Researcher: The target is actin-related protein 2/3 complex subunit 5 from Komagataella.

Target sequence: MEDWRRIDIDAYDPDFTLRPEELQPAVPEVPTEVVEQKVQQARTLVSQGKAIDALKFLLQDPPYGADSVAKDIYLLQVIETLSSVKQSDISSTIGELDADQQDVLVKYLYKGMGSGEGRKQSGILLNWFDKTIEVAGEGSIVRYLSDKRFV

Starting binder: QLSKEEKKEELREFKKTLSNAIINYAKENKGDKKKVKKLWKTFRKSMKYIFKYFFGDDDLDFDDFFDDQ

Co-folded model of the target and the binder:
Amino acid sequence: MEDWRRIDIDAYDPDFTLRPEELQPAVPEVPTEVVEQKVQQARTLVSQGKAIDALKFLLQDPPYGADSVAKDIYLLQVIETLSSVKQSDISSTIGELDADQQDVLVKYLYKGMGSGEGRKQSGILLNWFDKTIEVAGEGSIVRYLSDKRFV
Amino acid sequence: QLSKEEKKEELREFKKTLSNAIINYAKENKGDKKKVKKLWKTFRKSMKYIFKYFFGDDDLDFDDFFDDQ
């Protein structure tokens, strides 16, 4: 038996649930120059031996509103920074991230694994992904698949 | 809200991306069979969790979905 009450309620209240093509949230535009400044800041931190600080910085307020080229530049810096963290520090580093940073981390790990440059780093990305599931739980992946703000 | 078909497509794309990453790792690390096996096990567990979250007790079967993709 079809559930007409649920269907009818959703049909009569279009503002209650966003349609799929309207699920992408509005995000502030981010000029390429701002992205490049963040990348340079993170690169400086890595060169100072502060890879964990660089990662925390990159995972805070990611440039959702940047153009695709700038987003790719930022992704490459995230991957490089992940590579700079000692393997023995990965689990503790994830534990130092807040829930929002953990969700951003999952976004970059997934994007990196699907990118041409990130495929060269599959081992690093998979290790971080495995540890993120272990520390943060599978709920982080569900939140990733449900969050339409793209890095 | 994602439709049932959109959820299936998101999960197919997630499966494809993770599978390819594990395959690339295995190509680059041919002697590391234990790590590759662990990665597949973790991946399958994650997929089953997401499948249950998206579809719950729907008529869909995880093993059929996972093995057919």

Modeller: The structures and binding effects discussed here may be plausible, but all are predictions, not measurements.

Researcher: What do L39P and Y49Q do in the binder's second helix?

Modeller: The design is predicted to bind worse, so the start stays. Leu39 rested on target Leu126, and Tyr49 on target Glu138 and Val142. No reliable pose emerges afterwards. Proline may disrupt the helix, and glutamine lacks the ring's packing surface, so either could be responsible.

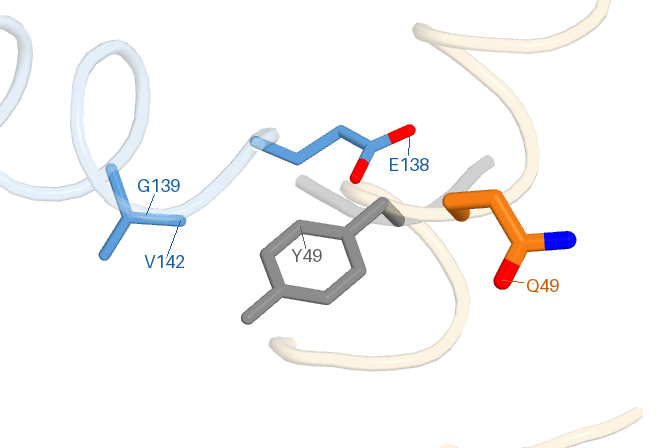
Y49Q is shown with the old side chain in gray, the new in orange, and target Glu138, Gly139 and Val142 in blue. The close-ups each come from a single predicted structure, whose polar contacts are dashed; the text follows the consensus of the predictions, so the two can differ.

Researcher: And Y53H with G56P?

Modeller: Predicted binding is about the same, and neither is kept. Histidine takes over tyrosine's contact with target Val142, suggesting that a smaller ring suffices. Loop position 56 has no lasting target contact either way. Elsewhere, binder Asn24 gains hydrogen bonds to target Ser122 and the Arg119 backbone, without evident benefit.

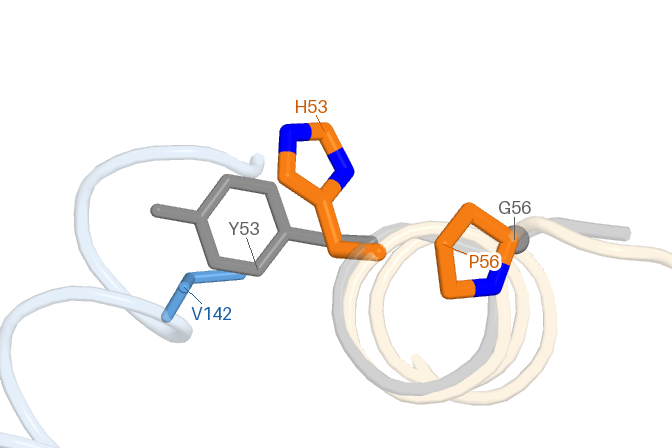
Y53H and G56P are shown with target Val142.

Researcher: How about E10V, in the first helix?

Modeller: It is predicted to be harmless, but no improvement, so Glu10 stays. The glutamate only grazed target Leu145 and Lys148. Valine settles against Leu145, a hydrophobic match that apparently adds little.

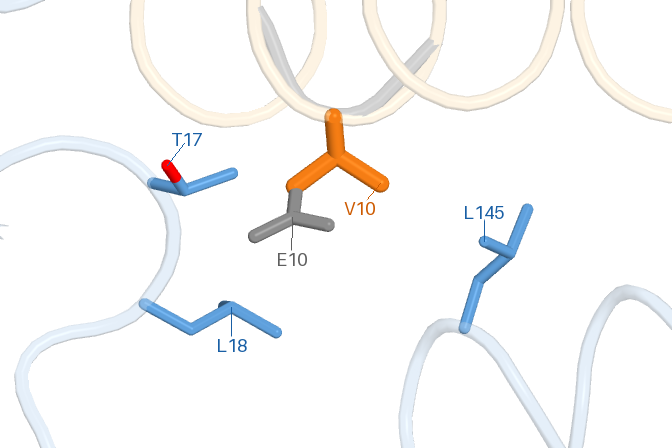
E10V is shown with target Thr17, Leu18 and Leu145.

Researcher: What happens with S46Y, in the second helix?

Modeller: This is predicted to bind better and becomes the best design so far. Serine hardly reached target Ile133, Glu138 and Ile141. Tyrosine packs against these and Phe129, and hydrogen-bonds to target Asp130. The binder shifts, and its Lys38 and Thr42 lose their polar bonds to Asp130. Filling a largely hydrophobic space while supplying a new partner for the aspartate probably outweighs that loss.

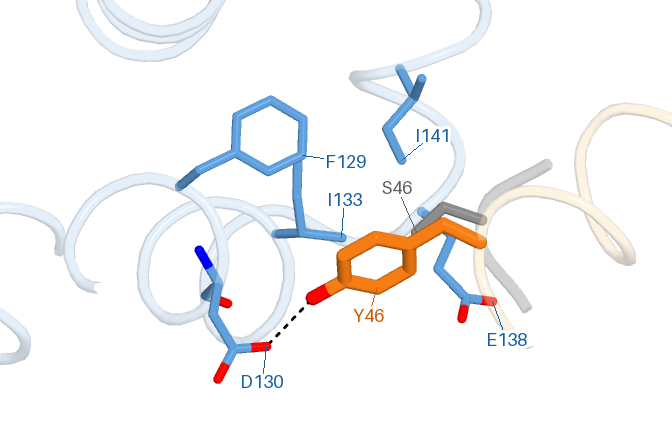
S46Y is shown with target Phe129, Asp130, Ile133, Glu138 and Ile141.

Researcher: With Tyr46 in place, what about F14Y in the first helix?

Modeller: The added hydroxyl is predicted to be harmful, so Phe14 stays. Both rings lie against target Tyr110, Phe129 and Ile141, but binder Tyr49 loses contact with target Gly139 and Val142. A polar group may sit poorly in this greasy patch and disturb packing further along.

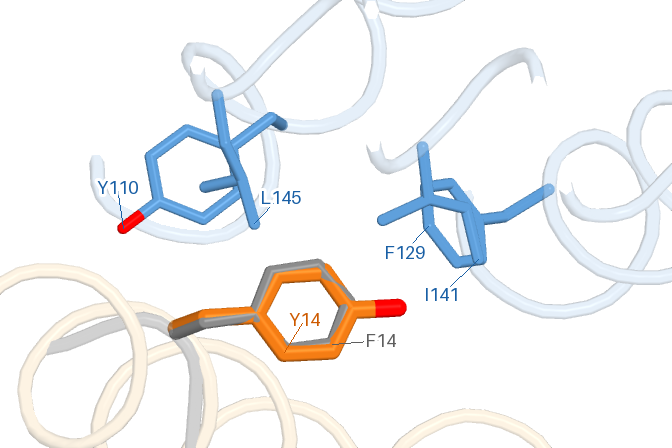
F14Y is shown with target Tyr110, Phe129, Ile141 and Leu145.

Researcher: What about N24T and Y49K, one in each helix?

Modeller: Together they are predicted to bind worse and are dropped. Threonine sits closer to target Arg119 and Ser122 than asparagine did. Lysine keeps Tyr49's contact with target Glu138, without forming a salt bridge, and loses Gly139 and Val142. As the pose moves, binder Tyr46 leaves target Phe129 and Ile141, and binder Ile50 leaves target Leu145. That lost hydrophobic packing is a likely cause.

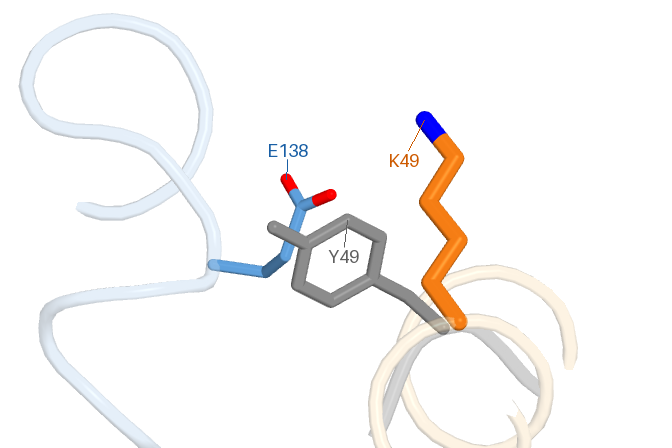
Y49K is shown with target Glu138.

Researcher: And L39N with I50L, both in the second helix?

Modeller: The pair is predicted to be helpful, and both join the best design so far. Asn39 only brushes target Leu126 and Asp130, whereas leucine packed on Leu126. Leu50 keeps isoleucine's partners, target Ile141 and Leu145. The binder shifts, parting its Tyr46 from target Glu138 and its Tyr49 from target Val142. These contacts don't explain the gain, though leucine does generally suit helices better than isoleucine.

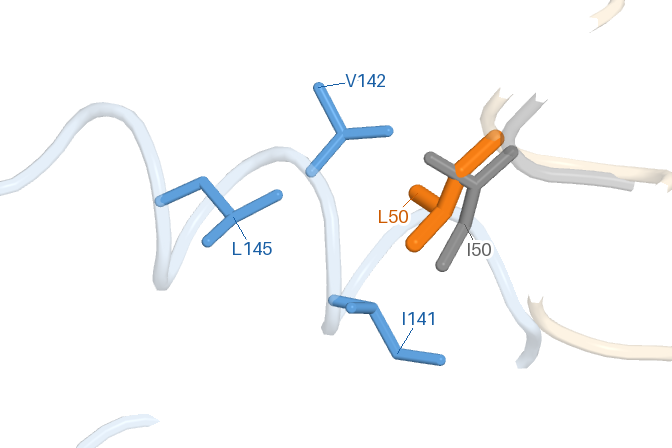
I50L is shown with target Ile141, Val142 and Leu145.

Researcher: How do Y25Q and Y49R fare?

Modeller: They are predicted to bind far worse and are discarded. Tyr25, in the first helix, lay over target Gly123, and Tyr49 over target Glu138 and Gly139. The variant has no dependable pose. Glycine leaves a helix surface open to a flat ring, which flexible polar side chains may replace poorly.

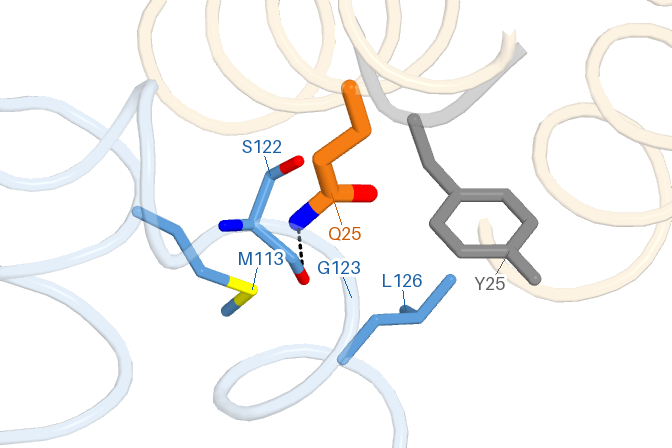
Y25Q is shown with target Met113, Ser122, Gly123 and Leu126.

Researcher: What does Y46F do on its own?

Modeller: It is predicted to be very harmful, so Tyr46 stays. Tyrosine packed against target Phe129, Asp130, Ile133 and Ile141 and hydrogen-bonded to Asp130; phenylalanine yields no trustworthy pose. Only the hydroxyl differs, suggesting that a ring here needs that bond, perhaps because it otherwise covers the aspartate without satisfying it.

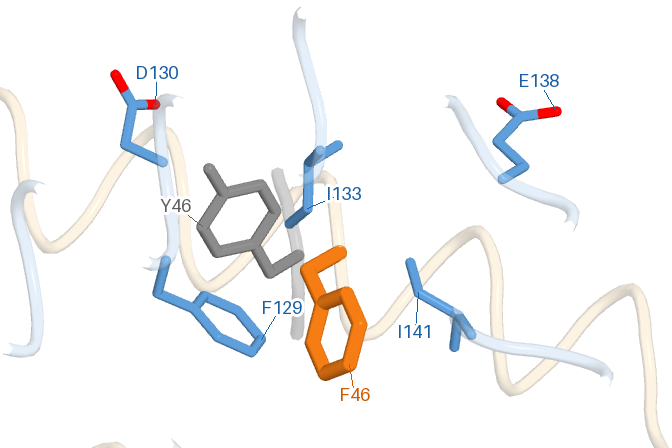
Y46F is shown with target Phe129, Asp130, Ile133, Glu138 and Ile141.

Researcher: And A21S in the first helix, with L50R in the second?

Modeller: This design is predicted to bind much worse and is set aside. Ala21 nestled against target Met113 and Leu126, and Leu50 against target Ile141 and Leu145. The new pose is too uncertain to read. Both mutations put polar groups on hydrophobic surfaces, and arginine adds bulk and charge, but their effects can't be separated.

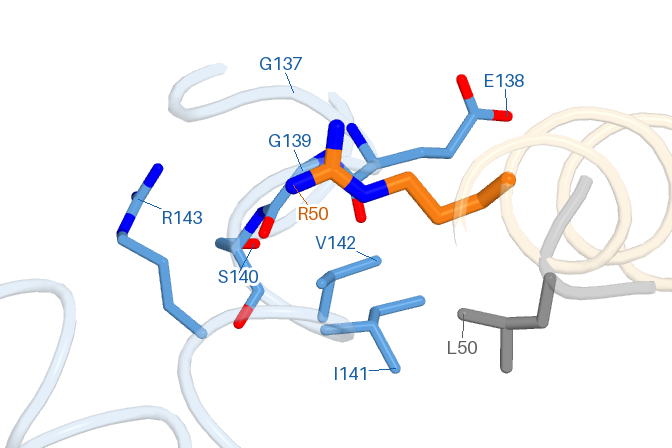
L50R is shown with the target stretch from Gly137 to Arg143.

Researcher: What about E10K and F14G?

Modeller: The prediction is far worse binding, so neither is kept. In the best design so far, Glu10 forms a salt bridge with target Lys148, and Phe14 packs on target Tyr110, Phe129 and Ile141. No convincing pose remains. Lysine could repel Lys148, while glycine removes the ring and tends to loosen a helix.

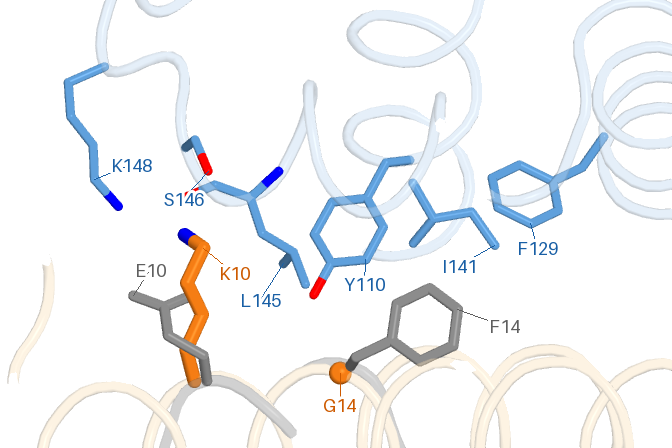
E10K and F14G are shown with target Tyr110, Phe129, Ile141, Leu145 and Lys148.

Researcher: How does E6K with F54L turn out?

Modeller: It too is predicted to bind far worse and is dropped. Position 6, in the first helix, makes no stable target contact either way. Phe54, in the second, rested on target Leu145, a contact that leucine fails to hold. The pose changes, and binder Leu18 leaves target Tyr110. The ring's reach may matter, though the charge reversal could contribute.

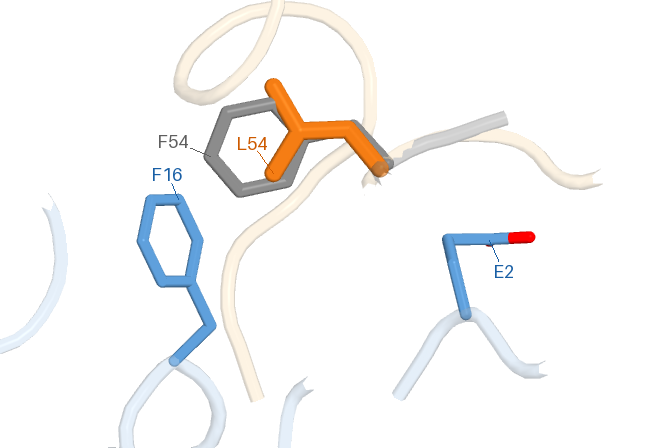
F54L is shown with target Glu2 and Phe16.

Researcher: And Q1E with K45F?

Modeller: These are predicted to be strongly harmful and are not carried forward. The binder's first residue stays clear of the target in both forms. Lys45, in the second helix, formed a salt bridge with target Glu138, which phenylalanine merely leans on. A nonpolar ring may suit that acid poorly, but this hardly explains so large a drop.

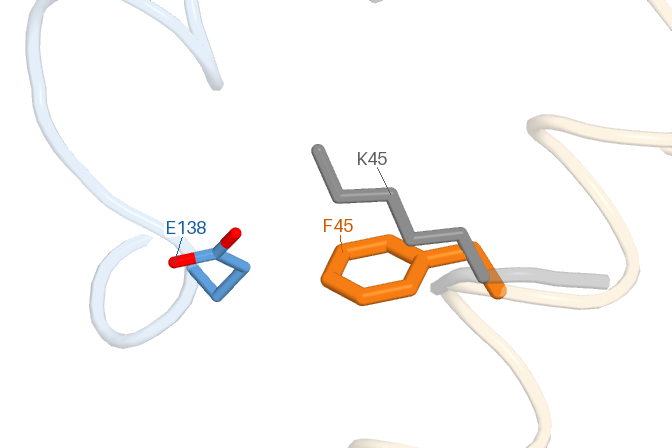
K45F is shown with target Glu138.

Researcher: What do N24Y and Y49F do?

Modeller: This combination is predicted to bind better and becomes the best design so far. Asn24 touched target Arg119; tyrosine also reaches target Tyr12 and Lys120, plausibly using its ring against their aromatic and aliphatic surfaces. Phe49 keeps target Glu138 and trades Gly139 for hydrophobic Val142.

Elsewhere, binder Glu13 gains packing on target Leu18 and a salt bridge with target Arg19, and the backbone hydrogen bond to target Tyr110 passes from Glu13 to binder Phe14. Binder Lys45 loses its salt bridge, which therefore seems dispensable. Neither mutation can take sole credit.

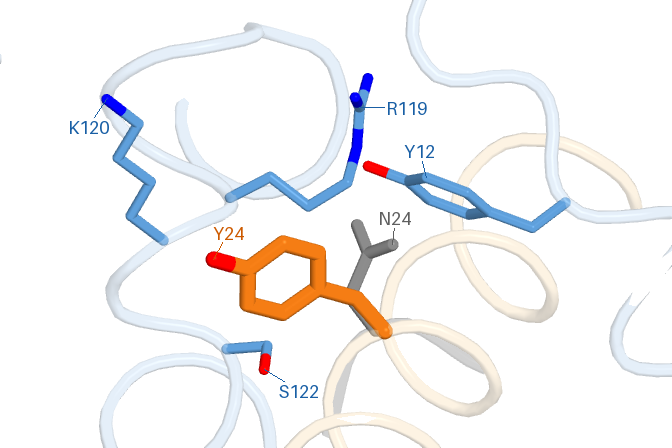
N24Y is shown with target Tyr12, Arg119, Lys120 and Ser122.

Researcher: From there, what about Y24A and K45R?

Modeller: They are predicted to bind worse and are not adopted. Alanine gives up the ring's packing on target Tyr12, Arg119 and Lys120, only skimming Arg119 and Ser122. Binder Glu13 also loses target Leu18 and Arg19, and binder Lys16 its packing on target Asp13. Arg45 forms a salt bridge with target Glu138, which lysine scarcely reached, but that apparently cannot compensate.

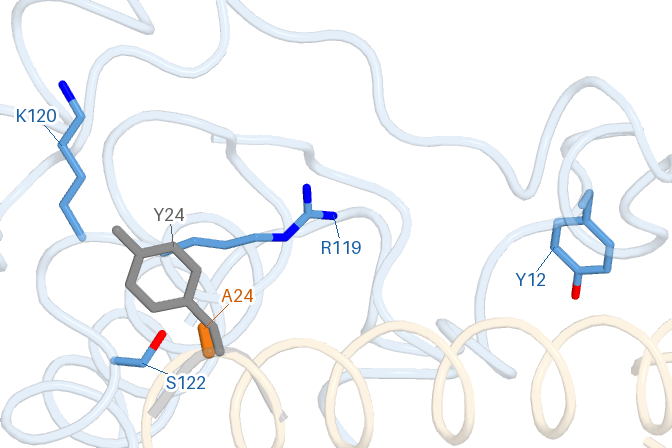
Y24A is shown with target Tyr12, Arg119, Lys120 and Ser122.

Researcher: And L18Y with E28Q, in the first helix?

Modeller: The pair is predicted to be neutral, so the best design so far stands. Tyrosine keeps leucine's contacts with target Met113 and Phe129 and exchanges Tyr110 for Leu126, suggesting room for a ring. Position 28 stays off the target. Binder Glu13 and Lys16 lose some packing, while Glu13 regains its backbone bond to target Tyr110.

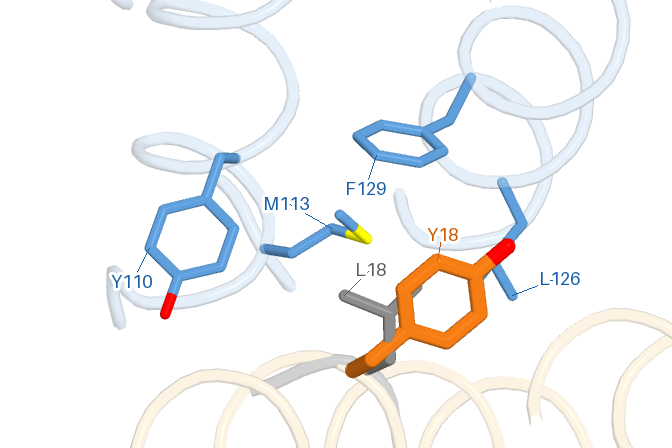
L18Y is shown with target Tyr110, Met113, Leu126 and Phe129.

Researcher: What happens with E10R and K35E?

Modeller: The design is predicted to bind worse, and both are dropped. Glu10 formed salt bridges with target Arg19 and Lys148; arginine instead hydrogen-bonds to the backbone of target Leu145. Position 35, in the second helix, loses its faint touch on target Asn127. Binder Glu13, Ile23 and Trp40 also lose their links to target Arg19, Ile7 and Trp4, respectively. Placing a positive charge near basic residues is a plausible cause.

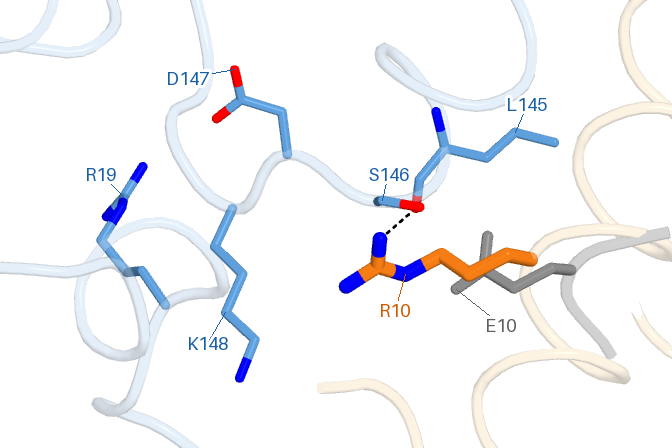
E10R is shown with target Arg19, Leu145 and Lys148.

Researcher: How about K16V and T17W, in the first helix?

Modeller: They are predicted to be very harmful, and neither is retained. Lys16 lay against target Phe16 and formed a salt bridge with target Asp13, while Thr17 fitted against target Tyr110 and Met113. The variant has no credible pose. Valine cannot make that bridge, and tryptophan may be too large for threonine's place.

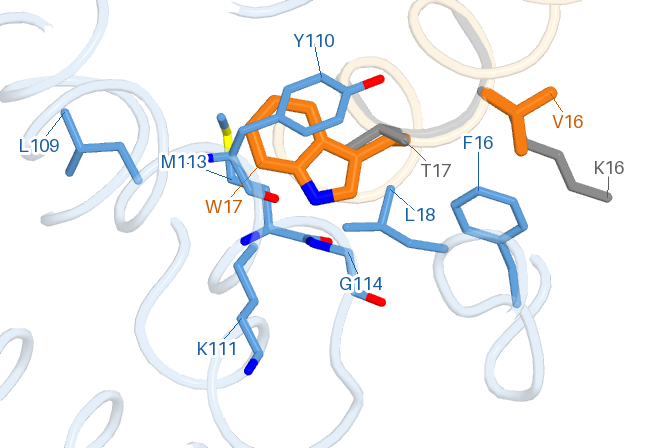
K16V and T17W are shown with target Phe16, Tyr110 and Met113.

Researcher: Which design is best overall?

Modeller: The one carrying S46Y, L39N, I50L, N24Y and Y49F. It is predicted to bind far better than the start, with a confidently modelled interface.

Final binder: QLSKEEKKEELREFKKTLSNAIIYYAKENKGDKKKVKKNWKTFRKYMKFLFKYFFGDDDLDFDDFFDDQ

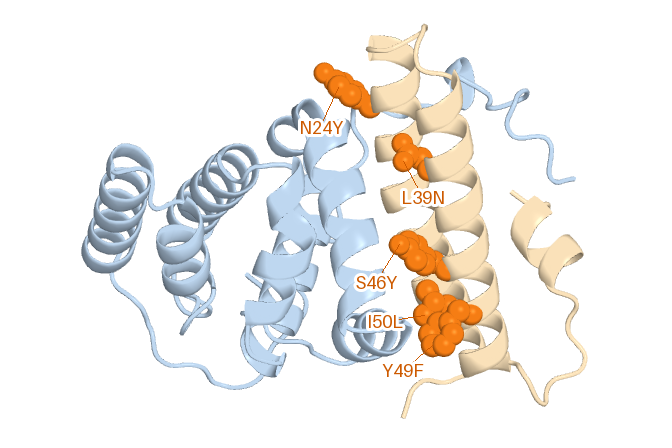
The final complex shows the target in pale blue, the binder in pale orange, and side chains that differ from the start as orange spheres.

Researcher: What does this target want from a binder?

Modeller: The predictions favor hydrophobic packing by binder Phe14, Leu18, Ala21, Leu50 and Phe54 across target Tyr110, Met113, Leu126, Phe129, Ile141 and Leu145. The clearest single-mutation evidence is for tyrosine at binder position 46, bonding to target Asp130, and phenylalanine rather than tyrosine at 14.

Evidence from paired mutations is less certain, but favors rings at binder positions 24, 25, 49 and 54, small residues at 17 and 21, an acid at 10 facing target Arg19 and Lys148, and lysine at 16 facing target Asp13. Binder positions 18 and 53 appear more tolerant. The predictions discourage helix-breaking residues, positive charge at 10, polar replacements at 21, 49 or 50, and giving up ring packing for a salt bridge elsewhere.